# A nanobody against a TlpA family protein disulfide reductase

Target, a TlpA family protein disulfide reductase from Thiotrichales: MLVKLFSLAKTLFLSIITATVLSTAANAFTDFDSKQTTIEDEIGNGKWTIVEVWASDCGACRAHMPDMVKFDGKLDNVRVLGIALDGQPGKAAAQDMIDEYKMPFKNILSNPIEMNAWMELNAEEGLIGTPTFMIFNPEGKLTALQPGILPTTSLVKYIEANS

Starting binder, a 114-residue nanobody: QVQLVETGGGLVQPGGSLRLSCTASGFIFSRYFMTWYRQAPGKQRELVAVIGQSGILTNYTDSVRGRFTISRDNTKNMVYLQMNSLKPEDTAVYYCNVLNGSSWGQGTQVTVSS

The two are predicted to dock like this:
């Protein structure tokens, strides 16, 4: 009985500390409604997932974005996921770009430090710059990583060759 | 061949300021995120600040946020670190690099001591 009471008190205290720690960690990746999210929730769902890491101040990203908008939805077994590196200070600028290009796909808000950390752990390569593309198969395995612009015709060929 | 030359370090008192400079060559500078790292004696090198290709997107570790400002000049292939309100724990050799680059310059020593 005494051990259970101390365990309950420790659990409540740990829950408060855990919630505080989760709040700081969870701000690393959010959707554009400020809800916490993860890249892991968006992959391994039975579809190929094409992740584009971009930023609102990235000229190459802007030049290539119309092709990605057309590409999304072309193949039934493929989806696009955007990751904006603008961070919380740049969220409005990232949202403006989403609206300007009428991006039909989900976007996650992050920053360069947190995106780099995620890539080092999960892709065994770090972030170099934007755009950067990561291709995940339907099981959620990373199968390709491409810094710089990736033509959508190359994406189609790659997916067809590996499907 | 990638070359990175850091300058601007020195000895300063707590609360002081320094501005570090880095000249980069051997790659297309404007295509890369640039970073400052630091390494204190007996510690691993740690990322301090990062700046995107156009110079607008910036991010910092919590220990320097609000005190340090990273900037770049793509016409000169230079990256800078303005360090204000310096503390003894900022004492380190400071290095610039591309984000996750493997080629390193000699760095520049910053010593914050009374």

The target site combined a helix bearing Pro112, Ile113, Asn116 and Glu120 with loops around Asp57, Leu85 and Gly126–Thr130. The binder's CDR1 lay against the last of these loops, while CDR2 reached target Asp57, Thr130 and the start of the helix. CDR3 bridged target Asn116 and Leu127.

All structures and outcomes here were computational predictions assessed at the interface, and none was measured. Each variant was built on the best design so far, called the reference. Numbering is sequential along each chain and follows no antibody scheme.

## 1. Leu99→Val

Relative to the reference, Leu99→Val in CDR3 made the predicted interaction weaker. Leucine had rested against target Asn116 and Leu127, whereas valine touched Gly126 and Leu127. Binder Asn100 also lost its hydrogen bonds to target Asn116 and the Leu127 backbone, suggesting that the shorter, β-branched side chain unsettled its neighbour. Leu99 was kept.

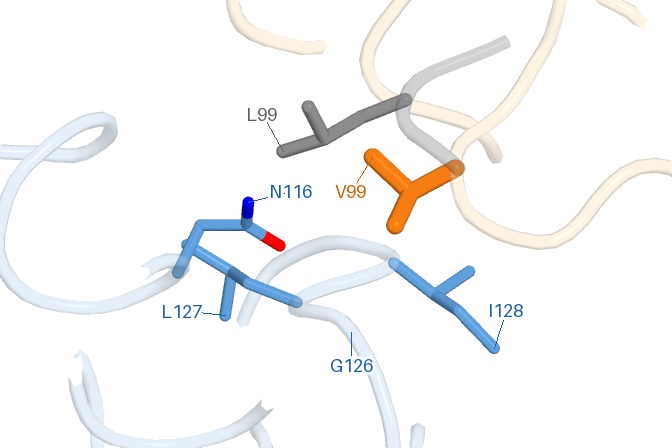
Leu99→Val, with the old side chain in gray, the new one in orange, and target Asn116, Gly126, Leu127 and Ile128 in blue. Only one of the repeated predictions is pictured each time, with dashes for its possible hydrogen bonds; some don't hold up in repeat predictions, and the text doesn't count them.

## 2. Tyr32→Leu

In the model, Tyr32→Leu in CDR1 appeared to leave the nanobody much worse at binding. Tyrosine had lain against target Ile128, and the variant could not be placed reliably. A broad ring may cover that isoleucine better than leucine can. The reference stood.

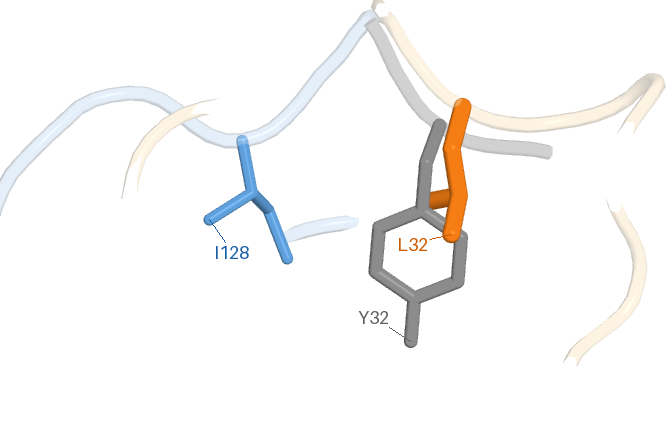
Tyr32→Leu beside target Ile128.

## 3. Leu99→Ser

Once Leu99→Ser was made, the binder was expected to grip the target more loosely than the reference did. Its position was too uncertain to assign new contacts, but small, polar serine probably could not fill the space leucine occupied against target Asn116 and Leu127. The replacement was dropped.

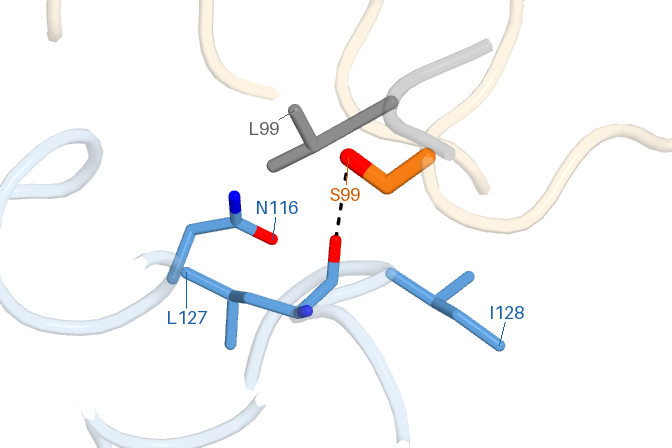
Leu99→Ser with target Asn116, Leu127 and Ile128.

## 4. Asn100→Ser

Asn100→Ser in CDR3 yielded a binder predicted to grip the target more firmly than the reference. Asparagine had hydrogen-bonded to target Asn116 and the backbone of Leu127. Serine bonded to target Glu120 instead, while staying in contact with Gly126. A hydroxyl is a good donor to a carboxylate, which may have outweighed the lost bonds. This variant became the reference.

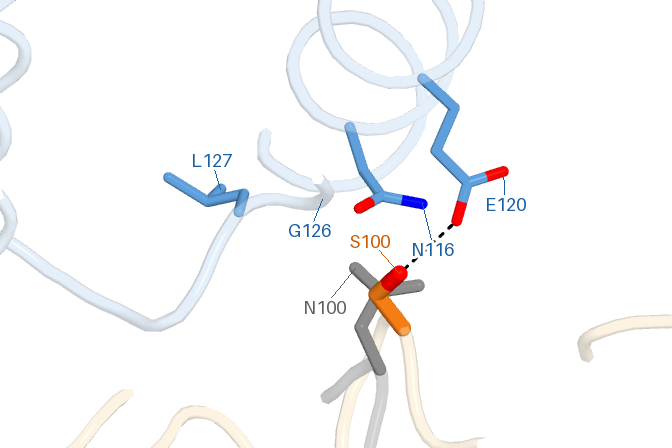
Asn100→Ser with target Asn116, Glu120, Gly126 and Leu127.

## 5. Phe33→Ser

Compared with the reference, Phe33→Ser in CDR1 made the computed interaction far weaker. Phenylalanine had nestled among target Leu85, Pro112, Leu127, Gly129 and Thr130, with its backbone hydrogen-bonded to that of Ile128. No dependable arrangement emerged for serine, which would presumably leave this largely nonpolar patch uncovered. Phe33 stayed.

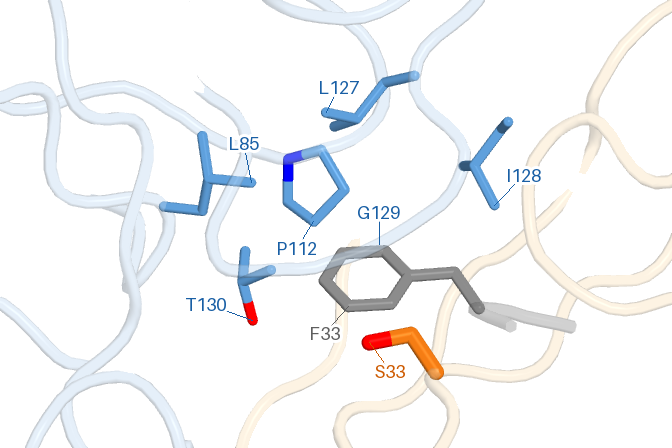
Phe33→Ser among target Leu85, Pro112 and Leu127–Thr130.

## 6. Leu57→Gly

As modelled, Leu57→Gly in CDR2 left the nanobody far worse at binding. Leucine had contacted target Leu85 and Pro112, and its backbone had hydrogen-bonded to target Asp57. The variant's binding geometry was unresolved. Glycine removes the hydrophobic side chain and makes a loop more flexible, and either could have contributed. Leu57 was retained.

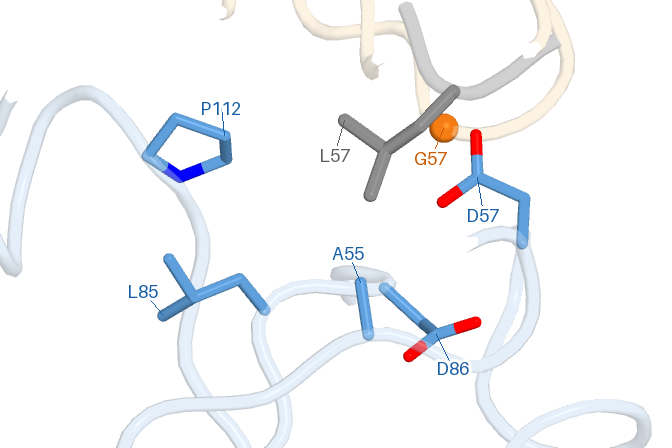
Leu57→Gly with target Ala55, Asp57, Leu85, Asp86 and Pro112.

## 7. Ile56→His and Asn59→Ser

With Ile56→His and Asn59→Ser made in CDR2, the binder was predicted to hold the target more tightly than the reference did. Histidine leaned on target Asp57, as isoleucine had. At binder position 59, asparagine had touched target Asn111 and Ile113, whereas serine touched Pro112 and Ile113.

Histidine may be a better neighbour for an acidic residue, and the smaller serine may fit closer to the helix, but neither replacement was tested alone. Both entered the reference, joining Ser100.

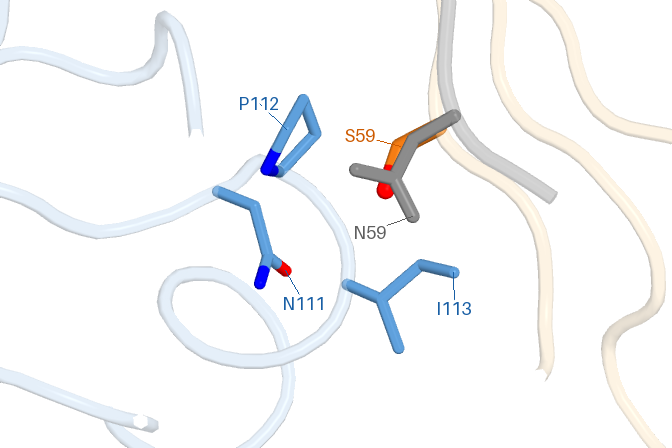
Asn59→Ser with target Asn111, Pro112 and Ile113.

## 8. Phe33→Ser

Against the updated reference, Phe33→Ser made the predicted interaction much weaker. Phenylalanine had still been in contact with target Leu85, Pro112, Leu127 and Gly129, and the serine variant again lacked a trustworthy placement. The CDR2 changes apparently could not make up for the missing ring, and the reference was kept.

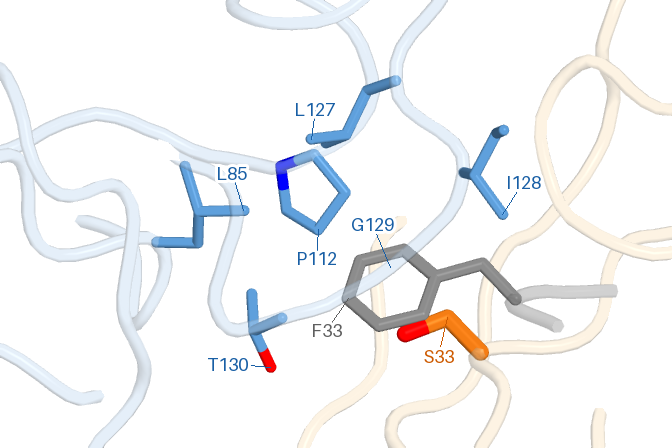
Phe33→Ser with target Leu85, Pro112 and Leu127–Thr130.

## 9. Leu57→Ala

In the model, Leu57→Ala appeared to leave the nanobody much poorer at binding. Leucine had sat against target Leu85, Asp86 and Pro112 and made a backbone hydrogen bond to target Asp57. Alanine only grazed that aspartate and Leu85.

Binder Ser54 gained a contact with target Asp57, and the backbone of binder His56 gained a hydrogen bond to it. These apparently did not compensate for leucine's nonpolar reach, and the variant was set aside.

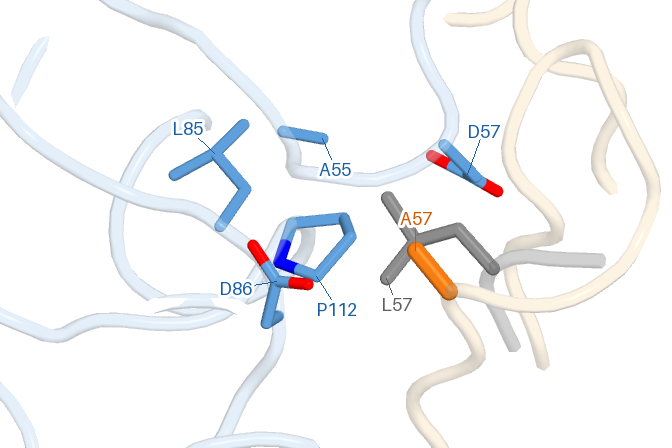
Leu57→Ala with target Asp57, Leu85, Asp86 and Pro112.

## 10. Leu57→Asp

After Leu57→Asp, the binder was expected to grip far more loosely than the reference. The prediction gave no clear view of the new contacts. Aspartate would bring a negative charge close to target Asp57 and Asp86 while offering little to nonpolar Leu85 and Pro112, a plausible double penalty. Leu57 remained.

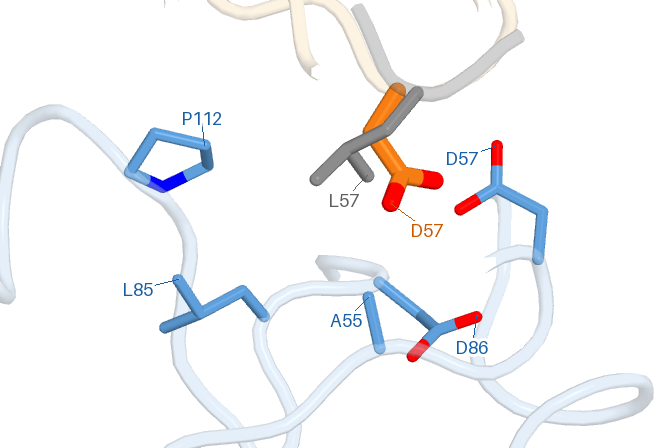
Binder Leu57→Asp with target Asp57, Leu85, Asp86 and Pro112.

## 11. Phe33→Gly

Phe33→Gly yielded a binder computed to grip much less firmly than the reference, with no well-defined bound position. Glycine could in principle keep the backbone hydrogen bond to target Ile128. As with serine, the likelier problem was losing the ring between target Leu85, Pro112 and Leu127. The reference was unchanged.

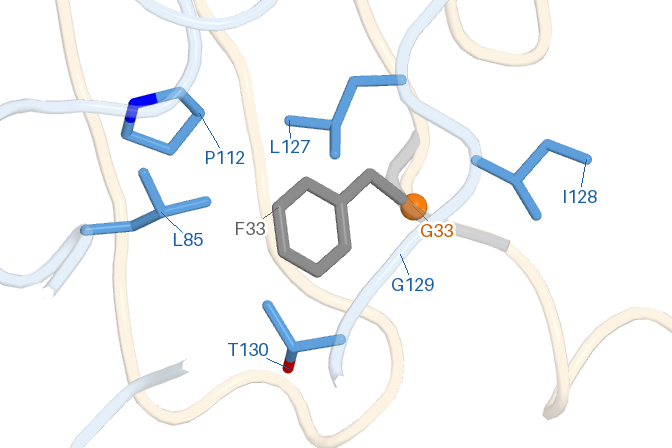
Phe33→Gly, laid onto the earlier design's pose, with target Leu85, Pro112 and Leu127–Thr130.

## 12. Phe33→His and Leu99→Gln

Relative to the reference, Phe33→His with Leu99→Gln made the modelled interaction far weaker. Both original side chains had touched target Leu127, and neither new one could be located with confidence. The pair kept much of the bulk but added polarity, which may suit this hydrophobic surface poorly. Their effects could not be separated, and neither was adopted.

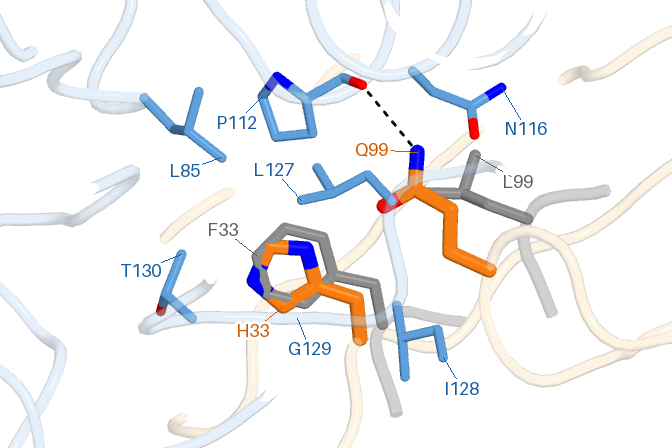
Phe33→His and Leu99→Gln with target Leu85, Pro112, Asn116 and Leu127–Thr130.

## 13. Ser54→Ile and Leu57→Arg

In the prediction, Ser54→Ile with Leu57→Arg in CDR2 left the nanobody much worse at binding, and how it would sit was unclear. Isoleucine lacks the hydroxyl with which serine could bond to target Asp57. Arginine, despite the acidic residues nearby, may be too long and polar for leucine's place against target Leu85 and Pro112. Either could have been responsible, and both were dropped.

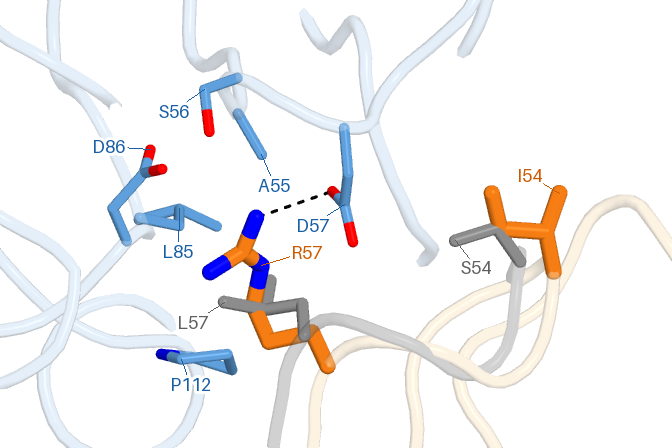
Ser54→Ile and Leu57→Arg with target Ala55–Asp57, Leu85, Asp86 and Pro112.

## 14. Leu99→Phe

Once Leu99→Phe was made, the binder was predicted to grip more tightly than the reference did. Phenylalanine kept leucine's contacts with target Asn116 and Leu127 and also reached Pro112. Together with the valine and serine results, this suggested that the position rewarded a large hydrophobic side chain spanning helix and loop. The variant became the reference.

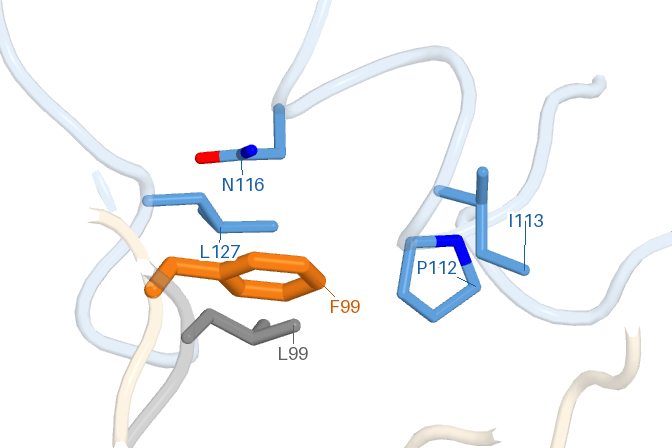
Leu99→Phe with target Pro112, Ile113, Asn116 and Leu127.

## 15. Leu57→Asn and Phe99→Thr

Leu57→Asn with Phe99→Thr yielded a binder expected to grip far less firmly than the reference. Asparagine still touched target Pro112 and hydrogen-bonded to the Leu85 backbone, but lost leucine's close fit against Leu85 and Asp86 and its backbone bond to target Asp57. Threonine contacted target Asn116 and Leu127 but fell short of Pro112. Binder Gln53 also lost contact with target Gly129.

Reduced hydrophobic coverage was a plausible cause, though each replacement's share was unknown. Neither was carried forward.

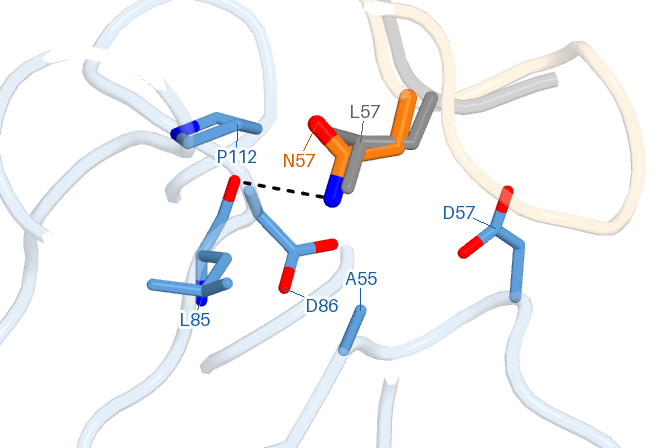
Leu57→Asn with target Ala55, Asp57, Leu85, Asp86 and Pro112.

## Final design

The best design overall was variant 14, carrying Ile56→His, Asn59→Ser, Leu99→Phe and Asn100→Ser. It was predicted to bind far better than the starting nanobody, and its interface was modelled with confidence.

Final sequence: QVQLVETGGGLVQPGGSLRLSCTASGFIFSRYFMTWYRQAPGKQRELVAVIGQSGHLTSYTDSVRGRFTISRDNTKNMVYLQMNSLKPEDTAVYYCNVFSGSSWGQGTQVTVSS

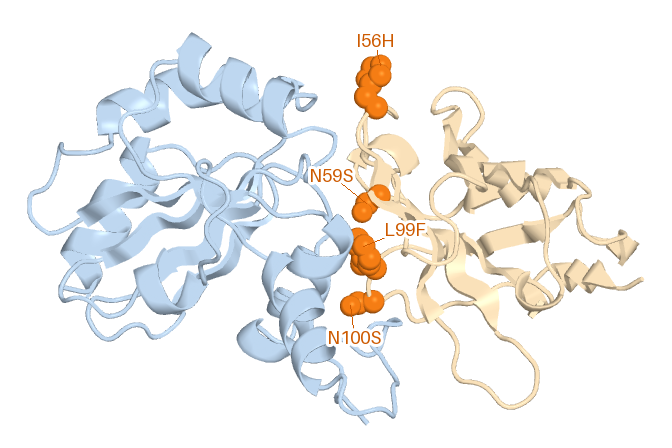
The final complex, with the target in pale blue, the binder in pale orange and side chains that differ from the start as orange spheres.

## What the target wants from a binder

The predictions favored substantial hydrophobic side chains around target Leu85, Pro112 and Leu127, supplied by binder Phe33, Leu57 and Phe99. Against target Ile128, they preferred the ring of binder Tyr32 to leucine.

Around this core they favored polar residues: binder Ser100 bonding to target Glu120, and binder His56 and Ser59, supported only as a pair. Binder Gln53 and Ser54 hydrogen-bonded to target Thr130 and Asp57 respectively, and binder Leu47 and Val50 covered target Ile113, although no variant isolated their contributions.

The models argued against shrinking binder positions 33, 57 or 99, and against a negative charge at binder position 57. Every variant that put a polar residue at one of these three positions was predicted to bind more weakly, even when a new hydrogen bond formed.